# Editing a minibinder against a Tylenchomorpha glutathione transferase

Target, a glutathione transferase from Tylenchomorpha: MVQYKLYYFDLRGIGEPIRLLLHYVGQQFEDVRFGKEEWPTKYKSKFFYGKAPVLEVDGKQLGQSTTILRFLAEKFALAGKDEWEKAKADEIINFQKDANTEFAPYIFAKLGFREGDLDKLRTEVLEPGVKRIFPLFEALLKESGSDYMLPSGLSMVDFQVGNFLYTFTKLEPDTIKAYPELVKYVERVHALPQLQKYLQQRPQDR

Starting binder, 78 residues: MDVDEVFDVVLEVVREWYRRYGDRIASEELQEAIAREVERILRRRGASPDDLRIAREFVRAVAGGDMEYIFYLLLYRL

Computed backbone of the complex, before any changes:
């Protein structure tokens, strides 16, 4: 029996798609959630890149959140139906990572880490980014012909994108409300029966 | 000393250095400079040697650009 341990902070973040996939497939794993003191004093130095999340597989470490997600998705047949779909899945995952980078200045200003005119960042970063990016997610969803981002159905992409958009429903509800098909998609991913026990019991919804 | 007080000092110093130097604060040279400033402040407040060691680990994590750690800390302050 392969032993999985996932090391990440006690929040959703970029570790959450991995947790969602593992819970969806029913794979037992240890969900190691560390706090503010534990990361710099106990865990950071034990990981090769000094970053989280880290997946431990029978004692061996694998870093990089999207690499971990794809590794597990391949194992459990959630990475795409064929070579083309697997490439499209990877493309969408990387597109979502680009979206994180684009929105970061606004999000960190909103949360108080960096100095900035929040109104200016809203008009220069948030609004233009949403107007460009969210219609592309809508188009991908519509063009798939399924209820999910890939034509073959549910995949790792939906855990990644669904969690990303879920964060928008919490931090910018009025913004994402203008995209009702994305709101319905977030709800659809989070209504998966296989996730209900975890979603009810998870320590943090942040 | 309360660990939250140690962290608050670290965050404030890192924020100030970030404003001036941007992402360059991740360099070993600037992390050391930040750590020395944090240590001066904490010593004035009676920090123990363990407090100073912990503070250096906080500086490495925050100034080193652990975006997920910074994000975690910000959400927990809400």
């Amino acid at each position: 029996m392969v032993q999985y341990k996932l090391y990440y902070f006690d929040l959703r973040g970029i570790g959450e798609p991995i947790r969602l996939l593992l819970h969806y497939v029913g794979q037992q794993f240890e969900d190691v959630r560390f706090g503010k003191e534990e990361w710099p004093t106990k865990y950071k130095s034990k990981f090769f890149y000094g970053k989280a999340p880290v997946l431990e597989v029978d004692g061996k470490q694998l870093g990089q959140s999207t690499t971990i997600l794809r590794f597990l998705a391949e194992k459990f047949a959630l990475a795409g139906k064929d070579e083309w779909e697997k490439a499209k899945a990877d493309e969408i995952i990387n597109f979502q990572k680009d979206a994180n980078t684009e929105f970061a200045p606004y999000i960190f200003a909103k949360l108080g880490f960096r100095e900035g005119d929040l109104d200016k960042l809203r008009t220069e970063v948030l609004e233009p980014g949403v107007k460009r990016i969210f219609p592309l997610f809508e188009a991908l969803l519509k063009e798939s012909g399924s209820d999910y981002m890939l034509p073959s159905g549910l995949s790792m992409v939906d855990f990644q994108v669904g969690n990303f958009l879920y964060t928008f429903t919490k931090l910018e509800p009025d913004t994402i409300k203008a995209y009702p098909e994305l709101v319905k998609y977030v709800e659809r991913v989070h209504a998966l029966p296989q996730l209900q026990k975890y979603l009810q019991q998870r320590p943090q919804d942040r | 000393m309360d660990v939250d007080e140690v962290f608050d000092v670290v965050l404030e110093v890192v924020r100030e250095w970030y404003r001036r130097y941007g992402d360059r604060i991740a360099s070993e040279e600037l992390q050391e400079a930040i750590a020395r400033e944090v240590e001066r402040i904490l010593r004035r407040r009676g920090a123990s040697p363990d407090d100073l060691r912990i503070a250096r680990e906080f500086v490495r994590a925050v100034a080193g650009g652990d975006m997920e750690y910074i994000f975690y800390l910000l959400l927990y302050r809400l």

The target site combines an aromatic strand (Tyr8, Phe9), a largely polar stretch from Lys36 to Lys44, and a hydrophobic patch of Ile107, Phe108, Leu111 and Phe113. The binder meets it mainly through helix 4, supported by the preceding loop and helices 1 and 3. All structures and outcomes here are computed predictions, unverified by measurement.

Each mutant is made from, and compared with, the working design, meaning the best so far.

## 1. Positions 57 and 66

Histidine in place of Glu57, with glutamate in place of Asp66, makes predicted binding worse. The binder's Glu57, on helix 3, rests against target Pro40 and Thr41. Its loop residue Asp66 hydrogen-bonds to target Trp39 and forms salt bridges with Lys44 and Lys51. Glutamate keeps the charge but may be too long for this arrangement. The mutant cannot be placed reliably, and neither edit is isolated. Both are dropped.

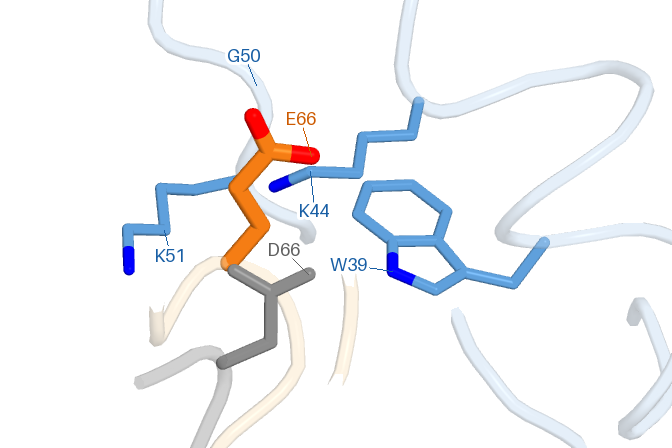
Glutamate (orange) in place of Asp66 (gray), overlaid on the earlier pose, with target Trp39, Lys44 and Lys51 in blue. These views use one predicted model apiece and draw its polar contacts as dashes; some don't hold up in repeat predictions, and the text doesn't count them.

## 2. Positions 62 and 66

Next is leucine in place of Val62, with tryptophan in place of Asp66. Predicted affinity: much worse. Val62, on binder helix 3, only grazes target Phe113, so the loop probably has more to lose: a bulky, neutral indole cannot replace Asp66's salt bridges. No dependable binding mode emerges to check this. The starting design stays.

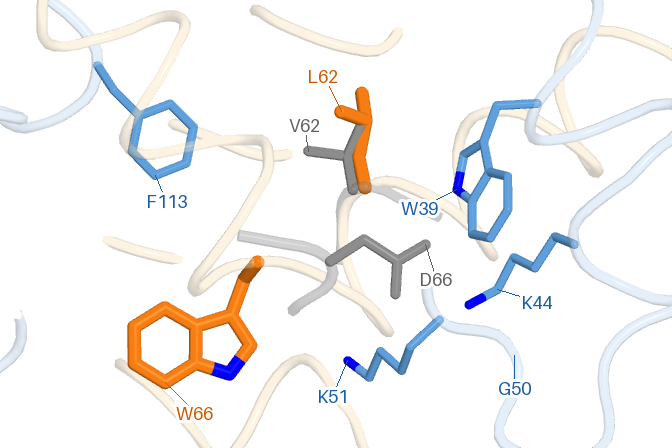
Tryptophan in place of Asp66 and leucine in place of Val62, overlaid on the earlier pose near target Trp39, Lys44, Lys51 and Phe113.

## 3. Positions 15 and 18

For aspartate in place of Arg15 and serine in place of Tyr18, the model expects binding to fall sharply. On binder helix 1, Arg15 lies against target Phe113 and hydrogen-bonds to the backbone of Gly112 and Phe113, while the binder's Tyr18 bonds to target Arg114. The mutant's placement is uncertain, but both replacements may be too short to reach this loop. Neither is kept.

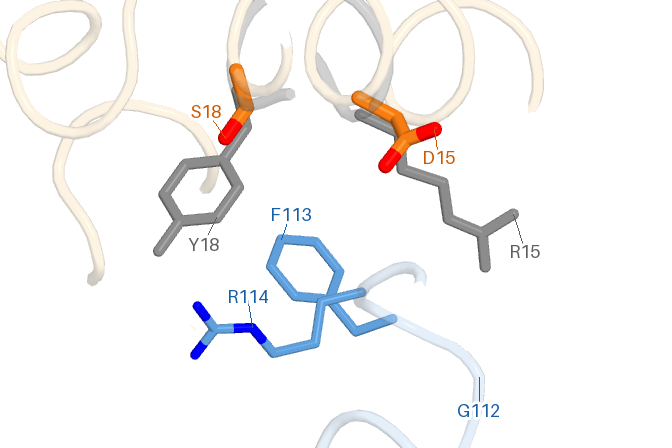
Aspartate in place of Arg15 and serine in place of Tyr18, overlaid on the earlier pose beside target Gly112, Phe113 and Arg114.

## 4. Position 15

Tyrosine in place of Arg15 is expected to weaken binding. An aromatic ring could in principle stack with target Phe113, yet no convincing complex results. This single edit suggests that the target loop prefers a flexible, positive donor for its backbone oxygens. The working design is unchanged.

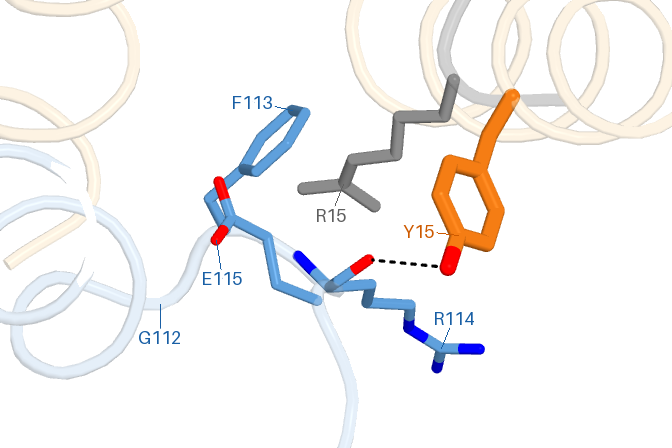
Tyrosine in place of Arg15, beside target Gly112 through Glu115.

## 5. Positions 57 and 68

With alanine in place of Glu57 and proline in place of Glu68, predicted affinity goes down steeply. The binder's Glu68 hydrogen-bonds to target Tyr8 and sits against Phe9 and Ile14. Proline cannot make that bond and may distort helix 4, while alanine offers less surface to target Pro40 and Thr41. The new contacts are unresolved, and either edit could contribute. Both are discarded.

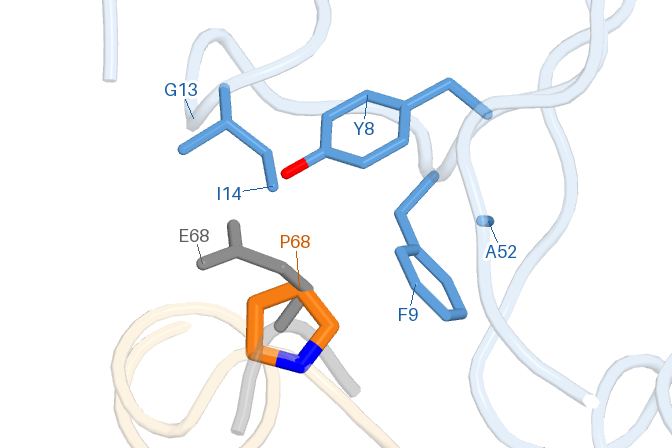
Proline in place of Glu68, near target Tyr8, Phe9 and Ile14.

## 6. Positions 15 and 61

Lysine in place of Arg15, with valine in place of Ala61, is predicted to leave the binder better able to bind. Lys15 retains the contact with target Phe113 and the bond to the Gly112 backbone, though not the bond to Phe113. On binder helix 3, Ala61 only brushes target Trp39, Pro40 and Lys44, whereas valine settles against Pro40 and Lys44. The binder's Glu57 loses touch with that proline.

Fuller packing by valine is a plausible cause, but the edits are not separated. Both enter the working design.

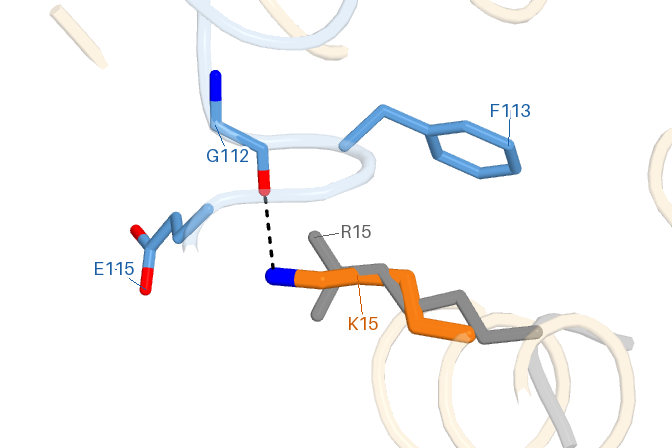
Lysine in place of Arg15, with target Gly112, Phe113 and Glu115.

## 7. Positions 15 and 72

Histidine in place of Lys15, with serine in place of Tyr72, makes modelled binding far worse. Tyr72, on binder helix 4, spans target Phe9, Asp10, Leu11, Gly35 and Lys36. Serine would probably leave a cavity there, and histidine may fall short of target Gly112. With no trustworthy pose, the loss cannot be divided between them. Neither carries forward.

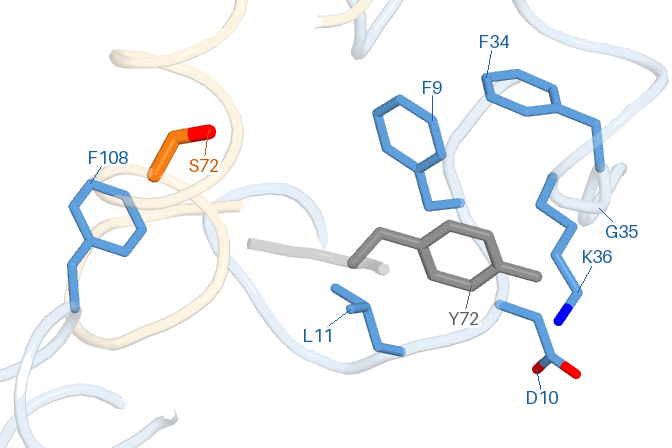
Serine in place of Tyr72, overlaid on the earlier pose among target Phe9, Asp10, Leu11, Gly35 and Lys36.

## 8. Position 68

The edit is arginine in place of Glu68. Computed affinity: much worse. The binder's glutamate accepts a hydrogen bond from target Tyr8, beside Phe9 and Ile14. Arginine is longer, oppositely charged and a donor, so it probably suits neither the space nor the partner. The model finds no settled placement, and Glu68 stays.

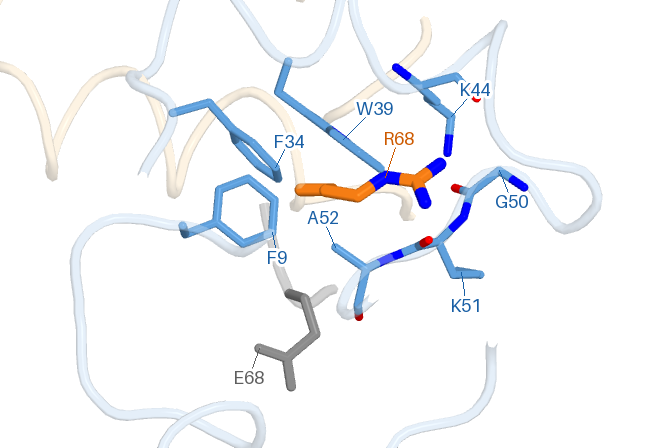
Arginine in place of Glu68, overlaid on the earlier pose near target Phe9, Trp39, Lys44 and Lys51.

## 9. Positions 58 and 73

For methionine in place of Phe58 and alanine in place of Leu73, the model expects binding to rise substantially. On binder helix 3, Phe58 contacts target Glu37 and Pro40, whereas methionine meets Lys36. On binder helix 4, Ala73 keeps leucine's contact with the same lysine. A flexible chain and a smaller neighbour may fit around it more comfortably, though neither edit is tested alone.

Elsewhere, binder Glu57 regains target Pro40, binder Met67 reaches target Phe113, and binder Leu78 meets target Leu111. The binder's Tyr18 no longer lies against target Arg114. Both edits are kept.

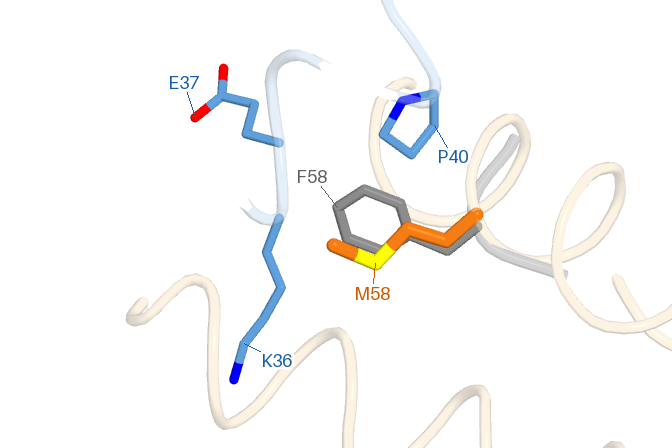
Methionine in place of Phe58, with target Lys36, Glu37 and Pro40.

## 10. Positions 57 and 66

Serine in place of Glu57, with glutamate in place of Asp66, is expected to weaken binding greatly. In the working design, Glu57 touches target Pro40 and Thr41, and Asp66 bonds to target Trp39 and Lys44. The mutant's contacts cannot be assigned. As in mutant 1, the longer acid may fit poorly, but position 57 changes both times and could matter as much. Both edits are dropped.

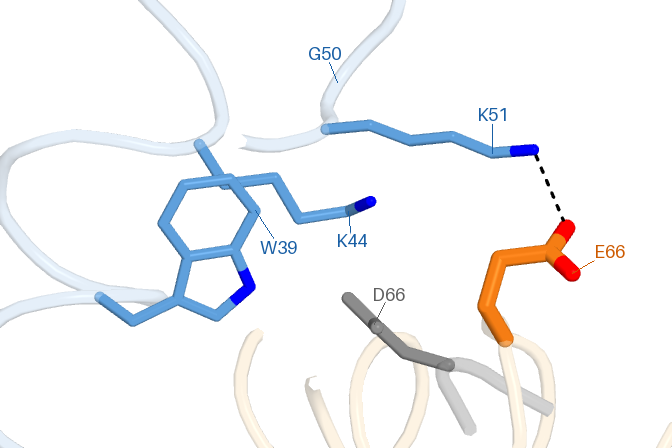
Glutamate in place of Asp66, near target Trp39, Lys44 and Lys51.

## 11. Position 58

Predicted affinity with valine in place of Met58 goes down sharply. Methionine reaches target Lys36, while the valine mutant has no reliable bound arrangement. Valine is shorter than both methionine and the earlier phenylalanine, and its branching is less favorable in a helix, so reach and helix stability may both suffer. Met58 stays.

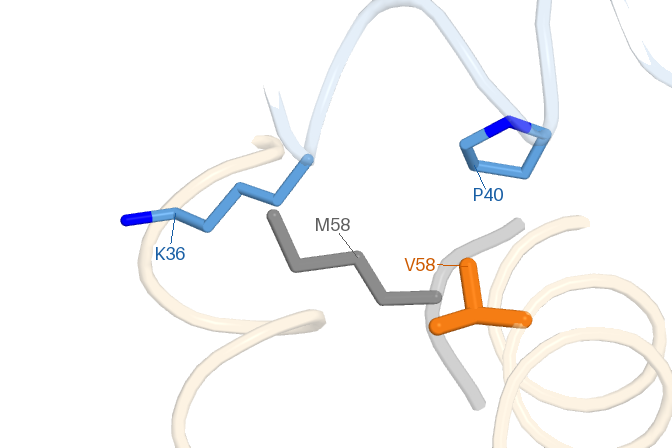
Valine in place of Met58, with target Lys36 and Pro40.

## 12. Positions 61 and 67

Alanine in place of Val61, with glutamate in place of Met67, is predicted to leave the binder less able to bind. Alanine keeps target Lys44 but loses Pro40. At the start of binder helix 4, Glu67 keeps target Phe108 but loses Phe113, and brings a charge to a hydrophobic patch.

Binder Phe71 gains contact with target Leu11, and the backbone of binder Leu75 bonds to target Arg206, apparently without compensating. Either edit may be responsible, and neither is kept.

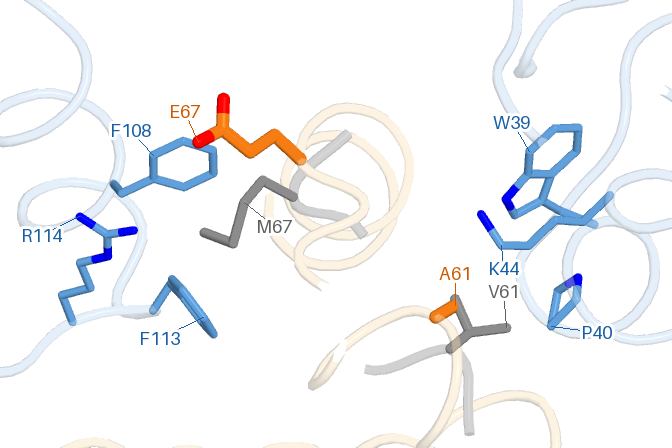
Alanine in place of Val61 and glutamate in place of Met67, with target Pro40, Lys44, Phe108 and Phe113.

## 13. Position 76

Lysine in place of Tyr76 makes predicted binding better. In the working design, this tyrosine near the end of helix 4 leans on target Gln204 and Arg206. Lysine instead forms a salt bridge with target Asp10, and that charge pairing probably helps.

Other contacts shift too. Binder Arg19 pairs with target Glu115, binder Phe71 meets target Leu11, and the backbone of binder Leu75 bonds to target Arg206, while binder Leu78 leaves target Leu111. Lys76 joins the working design.

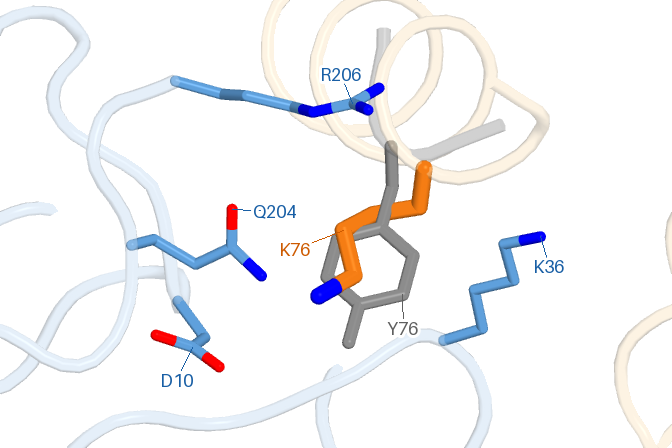
Lysine in place of Tyr76, with target Asp10, Gln204 and Arg206.

## 14. Positions 23 and 54

Next is glycine in place of Asp23, with arginine in place of Ile54. Predicted affinity: worse. On binder helix 3, arginine keeps isoleucine's contact with target Glu37 and adds a salt bridge, while binder Asp50 no longer sits near that like charge. Binder Arg60 gains a bond to the backbone of target Pro40, but binder Phe71 loses target Leu11, and binder Leu75 its bond to target Arg206.

These mixed changes do not clearly explain the decline. Position 23 makes no lasting target contact either way, although glycine might loosen its loop. Both edits are dropped.

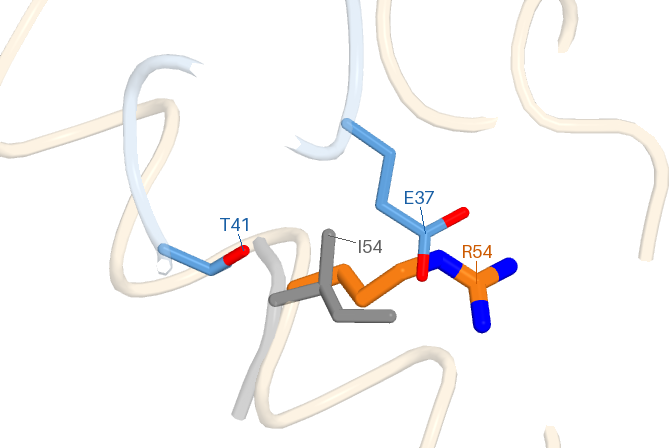
Arginine in place of Ile54, with target Glu37 and Thr41.

## 15. Position 3

For tyrosine in place of Val3, the model expects binding to fall. Either side chain touches target Glu37 from binder helix 1. With tyrosine, binder Ile54 loses its contact with that glutamate, but the unfavorable approach of binder Asp50 also disappears. Crowding by the ring is possible, though the contacts leave the cause open. Val3 stays.

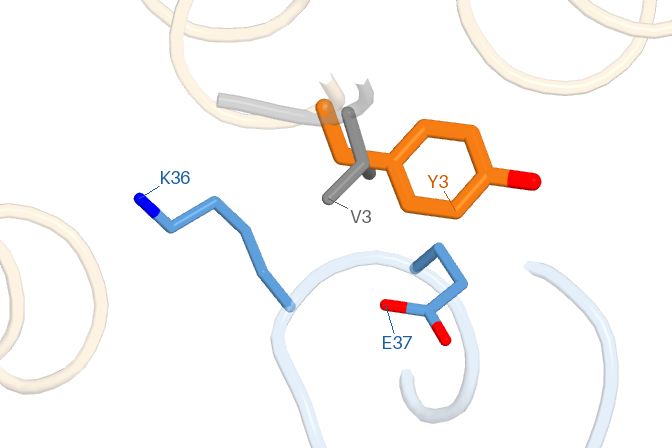
Tyrosine in place of Val3, with target Lys36 and Glu37.

## 16. Positions 15 and 58

Tryptophan in place of Lys15, with tyrosine in place of Met58, is expected to weaken binding severely. Rigid rings replace flexible chains facing target Gly112 and Phe113 on one side and Lys36 on the other. No credible pose results. Poor fit at either position would agree with mutants 4 and 9, but the effects cannot be separated. Neither edit is kept.

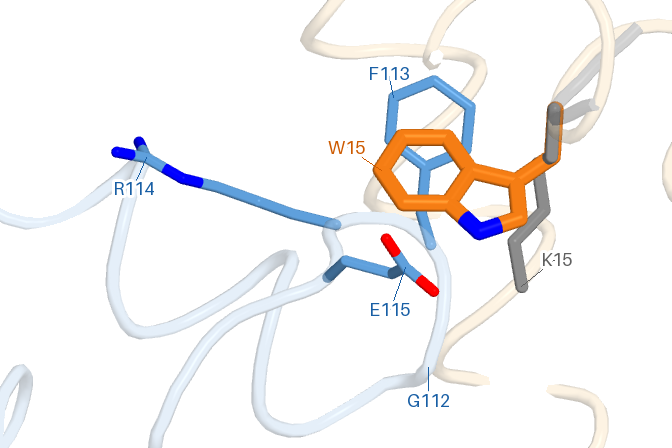
Tryptophan in place of Lys15, overlaid on the earlier pose beside target Gly112 through Glu115.

## The final design and the target's preferences

The best design in the series is mutant 13, which carries Lys15, Met58, Val61, Ala73 and Lys76. Its interface is modelled confidently, and its predicted binding is far better than the starting design's.

Final sequence: MDVDEVFDVVLEVVKEWYRRYGDRIASEELQEAIAREVERILRRRGASPDDLRIAREMVRVVAGGDMEYIFYALLKRL

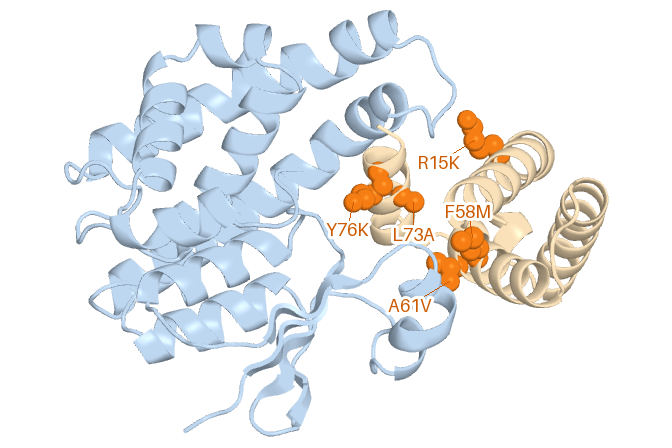
The final complex, with the target pale blue, the binder pale orange and side chains that differ from the start as orange spheres.

The predictions favor an interface built on binder helix 4: glutamate at 68 for target Tyr8, a broad aromatic at 72, and lysine at 76 for target Asp10. Nonpolar binder residues at 67, 70, 71 and 74 cover the hydrophobic patch, and Tyr69 lies against target Phe9, Lys36, Trp39 and Pro40, although of these only position 67 is varied.

Around that core, they favor a flexible, positive donor at binder position 15 and methionine at 58. Paired edits also point, less firmly, to aspartate at 66, valine at 61 and alanine at 73. Single edits argue against tyrosine at 3 or 15, valine at 58 and arginine at 68. Paired ones suggest avoiding proline at 68, an acid at 67, extra bulk at 66 and a small side chain at 72.